The target was the protein component of ribonuclease P from a Flavobacteriales bacterium, part of the enzyme that trims the 5′ leader from precursor tRNAs.

Target sequence: MYKFPKKHRLCSQSDIERLFDENNYFIYENIKVYWNLVFSEENSIKVLFAVPKKIIPKAVHRNKIKRLTRESFRKNKKILKNKNKLHLGVIYLSPEIPNFNSLEEKIKVILQRINNRL

The site combined a strand and neighbouring loops, rich in aromatic side chains, with a positively charged helix at the C-terminus. The binder was a nanobody, numbered here sequentially along its chain.

Starting nanobody: QVQLQESGGGLVQAGGSLTLSCAVSGLIEYISKVGWFRQAPGKEREFVAAINWSGGSTYYTDSVKGRFTISRDNAKNTVFLQMNSLKPEDTAVYYCAADVFHTSVKFTRVKYADYWGQGTQVTVSS

Predicted starting complex, target first:
Amino acid sequence: MYKFPKKHRLCSQSDIERLFDENNYFIYENIKVYWNLVFSEENSIKVLFAVPKKIIPKAVHRNKIKRLTRESFRKNKKILKNKNKLHLGVIYLSPEIPNFNSLEEKIKVILQRINNRL
Amino acid sequence: QVQLQESGGGLVQAGGSLTLSCAVSGLIEYISKVGWFRQAPGKEREFVAAINWSGGSTYYTDSVKGRFTISRDNAKNTVFLQMNSLKPEDTAVYYCAADVFHTSVKFTRVKYADYWGQGTQVTVSS
Repeated sequence: MYKFPKKHRLCSQSDIERLFDENNYFIYENIKVYWNLVFSEENSIKVLFAVPKKIIPKAVHRNKIKRLTRESFRKNKKILKNKNKLHLGVIYLSPEIPNFNSLEEKIKVILQRINNRL
Repeated sequence: QVQLQESGGGLVQAGGSLTLSCAVSGLIEYISKVGWFRQAPGKEREFVAAINWSGGSTYYTDSVKGRFTISRDNAKNTVFLQMNSLKPEDTAVYYCAADVFHTSVKFTRVKYADYWGQGTQVTVSS
């Protein structure tokens, strides 16, 4: 229970391109979520977190939001019961700098919605 | 974030017509699809018709094809279900629902609804 593990980071350029090209998404409370379920090999979850510079201009604020979002996801990822490879893109689109509790509640709903569609 | 309000339900004789309305408000820019579902007494809620919010593509359950038409008034953010040639088996509570997932998957399952209206009763007498 520590930093967001490297095995859960979506880093492959081809996988990232596929995630956005498939263009499966929803928006909840100014958080845009892309998702792609790949029917192959063992269960896994890989996630890309983004906070656009156009939305949050200061790097210190973007880094805080990324840290809070990663921690919220880490604490709650067991909500996802995926049986295949799941790729996620989580994009923060609010101009506000959230507190942890409000962000965590949004992430819980997001994960529940994804799980309902698996 | 999204509110749905149905209206237009009522009592109608078999062979008659009725128009249901669904007023959509709130964060409507997040909506992918809007649909109608119905629940007859003692039965599971089932899909009736849906419309893609963008582009206006429509689709229907087989039992209502050719009799029901779903449409949208973009100016008022209202979705309509025109029900013609009504039969007693169309008797149900009709629910408007919204799907906020932008995917190619059709909005035909209750579990895909992220928002529901309160429902409006349609009763078709023989």

All structures and binding outcomes below were computed, and none was measured.

In the starting model, CDR3 made most of the contacts. Its F101 packed against target F26, W35, R113 and R117, and its H102 paired backbone to backbone with target Y25. Binder D99 formed a salt bridge with target R117, and D114 with both arginines.

## Mutant 1

Y112E, in CDR3, was predicted to bind worse than the starting design. The tyrosine had rested against target R117 and hydrogen bonded to it through the backbone. A glutamate might seem a natural partner for arginine, but the mutant could not be placed reliably on the target, and the substitution was dropped.

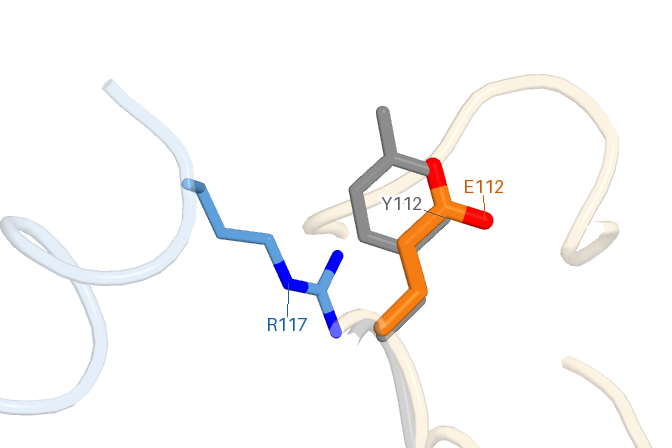
Y112E overlaid on the earlier pose near target R117, with the old side chain gray, the new one orange and target residues blue. Each close-up shows one of several predicted models, with close polar atoms joined by dashes; the description keeps to bonds found in a majority of the models.

## Mutant 2

Y30V, F101L and Y115H together underperformed the starting design in silico. Y30, in CDR1, had packed on target I27 and hydrogen bonded to target N30, while Y115 had hydrogen bonded to target R113. No dependable pose emerged. Losing the F101 ring from its aromatic surroundings was a plausible cause, though the three changes could not be separated.

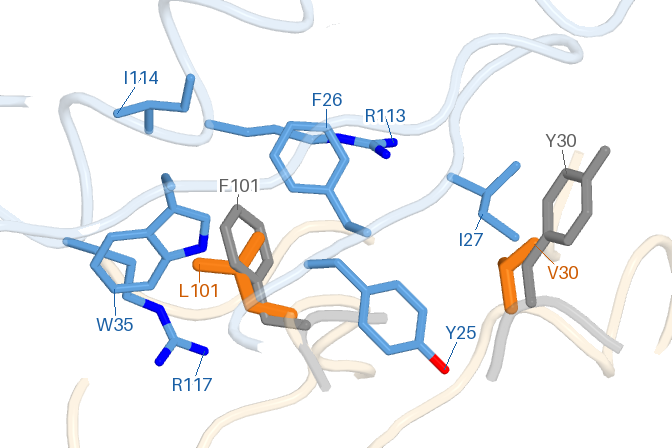
F101L and Y30V, with target residues including F26, I27, W35, R113 and R117.

## Mutant 3

The pair Y30N and T103D was predicted to be advantageous. Binder N30 still packed on target I27, without the tyrosine's hydrogen bond. D103 stayed against target N24 and traded contact with W35 for a salt bridge to R117.

Elsewhere, binder D114 lost its bridge to R117, H102 and K111 each lost a hydrogen bond, and binder K33 came close to the like-charged R117. With such mixed changes, neither substitution could take the credit. Both were carried forward.

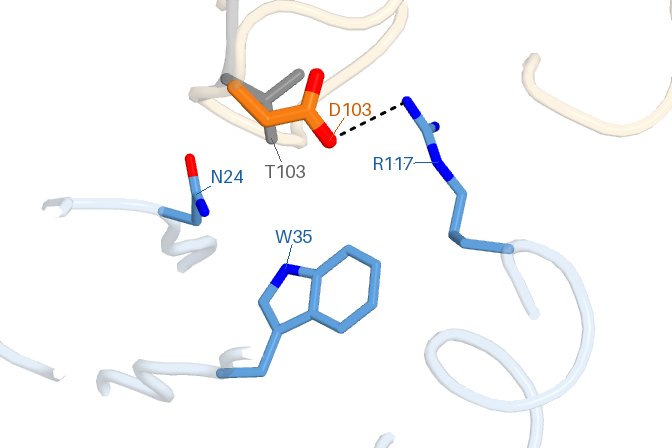
T103D beside target N24, W35 and R117.

## Mutant 4

With V100L, D103N and D114S, the nanobody was expected to be a much weaker binder than mutant 3. V100 had only grazed the target, but D103 and D114 had formed salt bridges with target R117 and R113, respectively. Neutralising both may have left too little attraction to the helix, although the model gave no trustworthy pose to check.

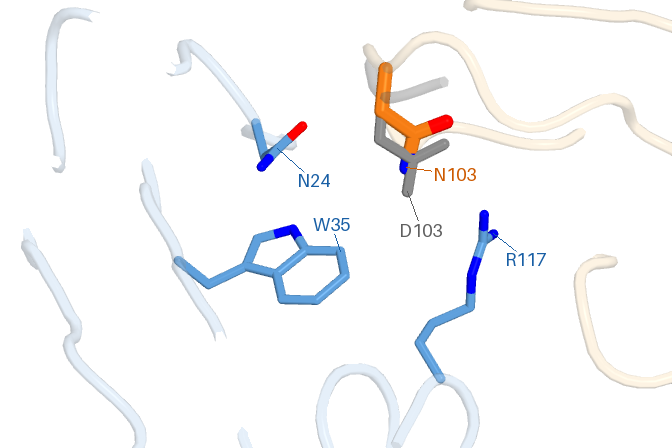
D103N with target N24, W35 and R117.

## Mutant 5

Y112D outperformed mutant 3 in silico and joined the best design so far. The aspartate still packed on target R117, with a salt bridge in place of the backbone hydrogen bond. Binder H102 regained a hydrogen bond to target Y25, and D103 reached target W35.

Glutamate had been unfavorable here in the starting design, so charge alone was an unlikely explanation. The shorter side chain may have fitted better, or the changed background may have mattered.

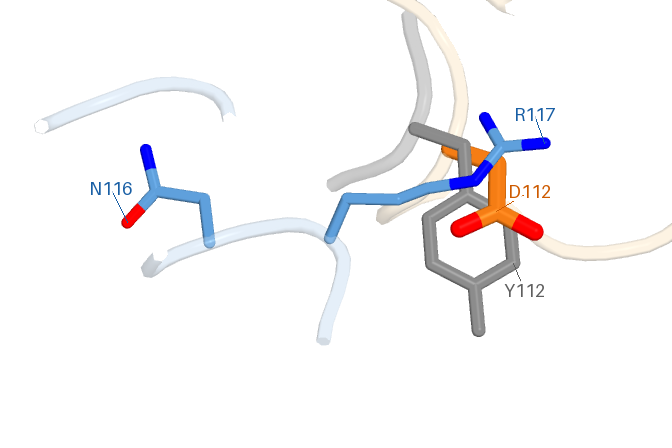
Y112D next to target N116 and R117.

## Mutant 6

Combining V100M, D103S and K111R gave a design predicted to bind better than mutant 5. M100 touched the target only lightly, as valine had. S103 kept contact with target N24 but gave up W35 and the salt bridge to R117. Where lysine had merely brushed target N116, R111 packed against it and hydrogen bonded to its backbone.

Binder F101 also reached target I114, and K33 no longer sat near R117. D114 recovered its bridge to that arginine, while D112 switched to a backbone hydrogen bond with it. H102 lost the hydrogen bond it had regained. All three substitutions were kept, making this the best design so far.

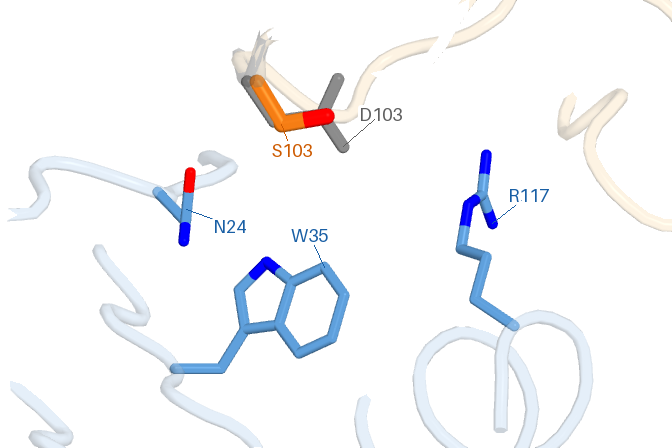
D103S alongside target N24, W35 and R117.

## Mutant 7

N30I, S103D and R111H were predicted to be highly damaging relative to mutant 6. I30 still packed on target I27, and H111 kept the hydrogen bond to target N116 but lost the packing. D103 bridged to target R117 again, while binder D112 lost its backbone hydrogen bond and D114 its salt bridge to that residue. F101 also left target I114.

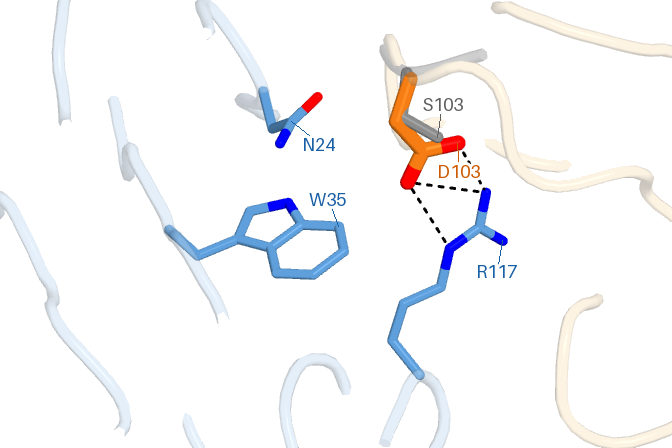
S103D and target residues N24, W35 and R117.

## Mutant 8

The reversion D112Y was expected to make a weaker binder than mutant 6. Both residues packed on target R117 and made the same backbone hydrogen bond, so the contacts did not explain the difference. The result agreed with mutant 5, however, and suggested that a small acidic residue suited this positive patch.

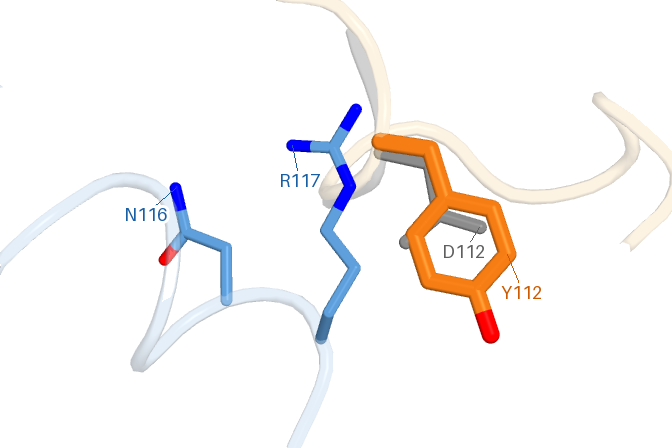
D112Y near target N116 and R117.

## Mutant 9

On its own, N30I underperformed mutant 6 by a wide margin in silico. Isoleucine packed on target I27 just as asparagine had, leaving no explanation in the contacts. A hydrophobic partner for I27 looks sensible, but a β-branched residue may have disturbed the shape of CDR1. This substitution could also account for much of the decline in mutant 7.

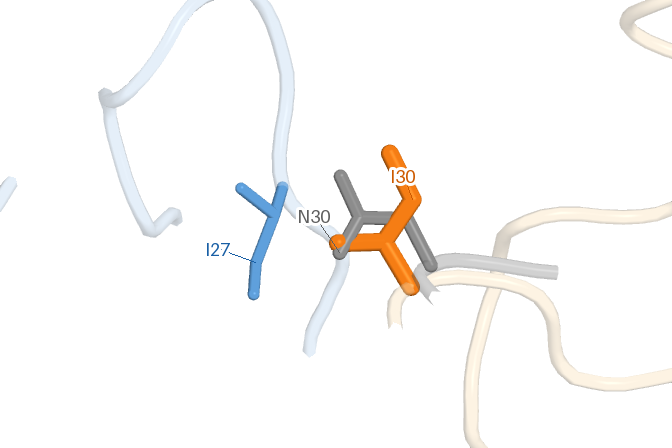
N30I against target I27.

## Mutant 10

A mutant carrying M100V, S103D and D114N was predicted to bind far worse than mutant 6, and had no reliable pose. M100 had made only glancing contacts and S103 had lain against target N24, whereas D114 had bridged target R113 and R117. As in mutant 4, removing the charge at binder position 114 was a reasonable but unisolated suspect.

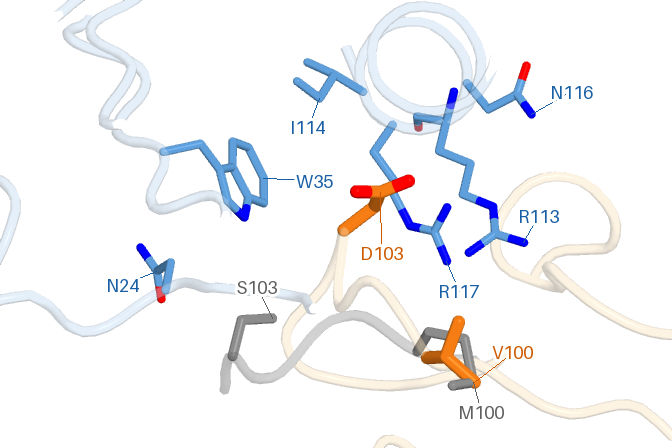
S103D and M100V overlaid on the earlier pose, with target residues including N24, W35, R113 and R117.

## Mutant 11

The conservative pair D114E and Y115F was also predicted to be damaging compared with mutant 6. The longer glutamate lost the salt bridges to target R113 and R117, and phenylalanine lacked the hydroxyl for a hydrogen bond to R113. Both now only skimmed that arginine. Gains elsewhere, including a bridge from binder D112 to R117, apparently did not compensate.

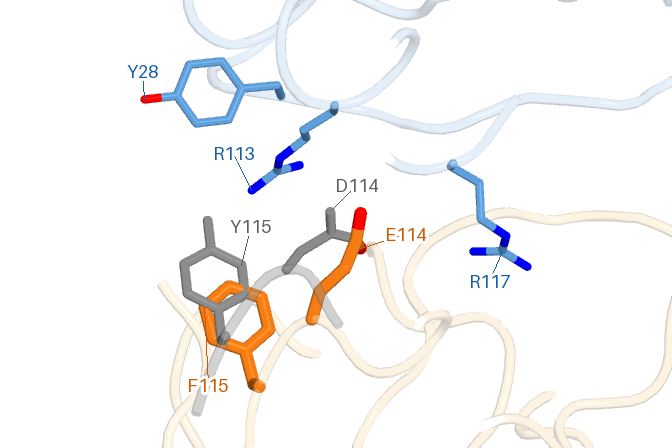
D114E and Y115F with target Y28, R113 and R117.

## Mutant 12

S103D alone underperformed mutant 6 in silico. Binder D103 kept the contact with target N24, and both it and D112 gained salt bridges to target R117. However, D114 lost its own bridge, F101 left target I114, and binder K33 and R109 came close to the like-charged R117.

Aspartate here seemed to compete for an arginine that already had partners. Serine was therefore favored in this background, and the gain in mutant 3 may have owed more to Y30N.

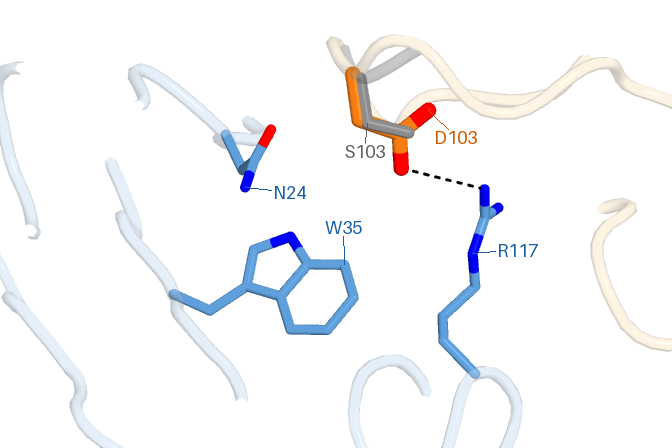
S103D shown with target N24, W35 and R117.

## Mutant 13

Together, N30I, M100V and D112Y were expected to give a far weaker binder than mutant 6. Contacts at these positions hardly changed, although V100 no longer grazed target R117 and binder F101 lost target I114. N30I and D112Y had each been unfavorable alone, so the result said little about M100V.

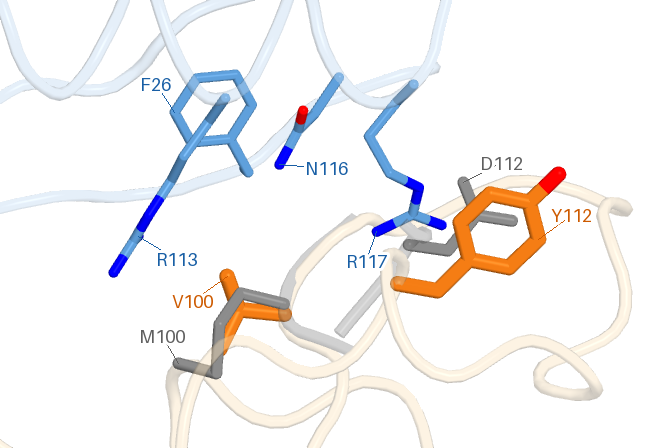
M100V and D112Y among target F26, R113, N116 and R117.

## Mutant 14

The prediction for D99G, M100F and D112N was much worse binding than for mutant 6. These changes removed the salt bridge from D99 to target R117, neutralised D112 beside it and put a ring at the lightly engaged position 100. No convincing pose remained. Lost negative charge was one possible reason, and a more flexible CDR3 another.

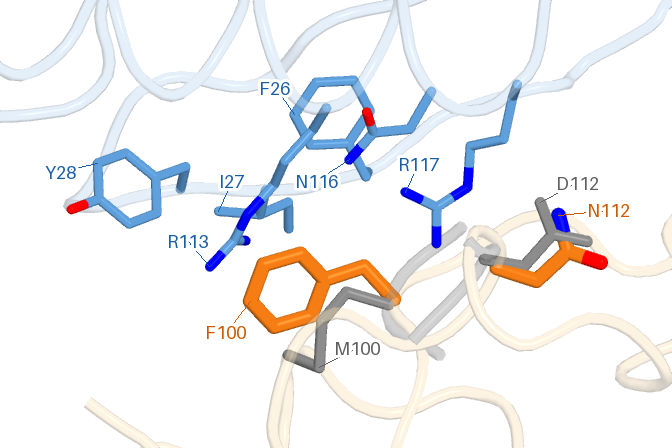
M100F and D112N overlaid on the earlier pose, with target residues including F26, R113, N116 and R117.

## Mutant 15

D99Y, R109S and Y115K fell far below mutant 6 in silico. R109 had been peripheral, but D99 had bridged target R117, and Y115 had packed on and hydrogen bonded to target R113. Removing an acid and placing a lysine near these arginines probably worked against binding, though the complex was too uncertain to show how.

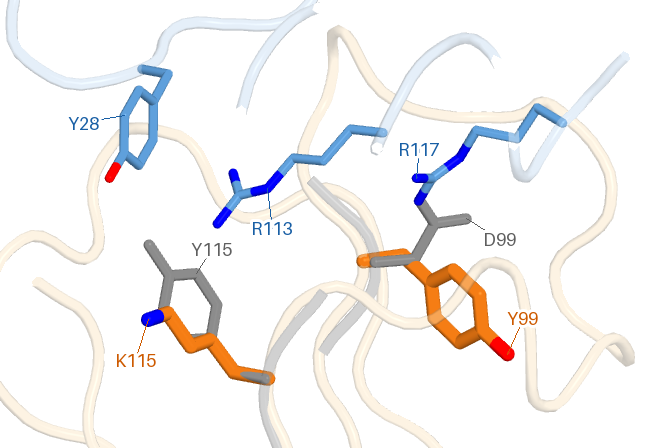
Y115K and D99Y overlaid on the earlier pose near target Y28, R113 and R117.

## What this target wants

Mutant 6 was the best design overall, carrying Y30N, V100M, T103S, K111R and Y112D. It had a confidently modelled interface and was predicted to bind far better than the starting nanobody.

Final nanobody: QVQLQESGGGLVQAGGSLTLSCAVSGLIENISKVGWFRQAPGKEREFVAAINWSGGSTYYTDSVKGRFTISRDNAKNTVFLQMNSLKPEDTAVYYCAADMFHSSVKFTRVRDADYWGQGTQVTVSS

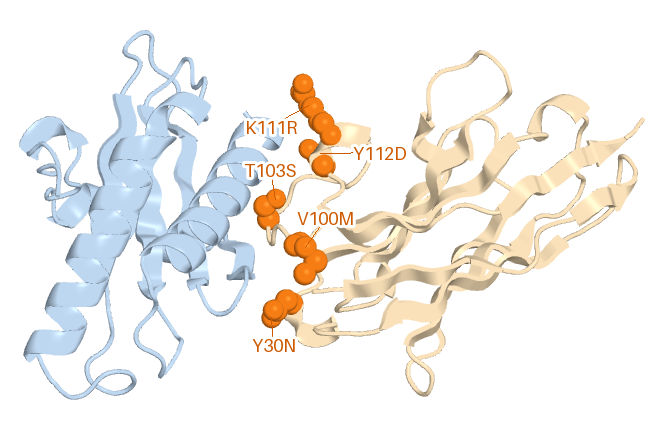
The final complex, with the target pale blue, the binder pale orange and side chains that differ from the start as orange spheres.

The predictions favored aspartates at binder positions 99, 112 and 114 around target R113 and R117, with Y115 hydrogen bonding to R113. They also favored a ring at binder 101 among target F26, W35 and I114, supported by H102 pairing with target Y25 and R111 reaching target N116. Of these preferences, only aspartate at 112 was tested through single substitutions.

At the edges, the models preferred asparagine to isoleucine at binder 30, and a small, neutral serine to aspartate at 103. They argued against neutralising or lengthening the key aspartates, and against crowding another acid around target R117. Where a charge sat appeared to matter more than how many salt bridges it added.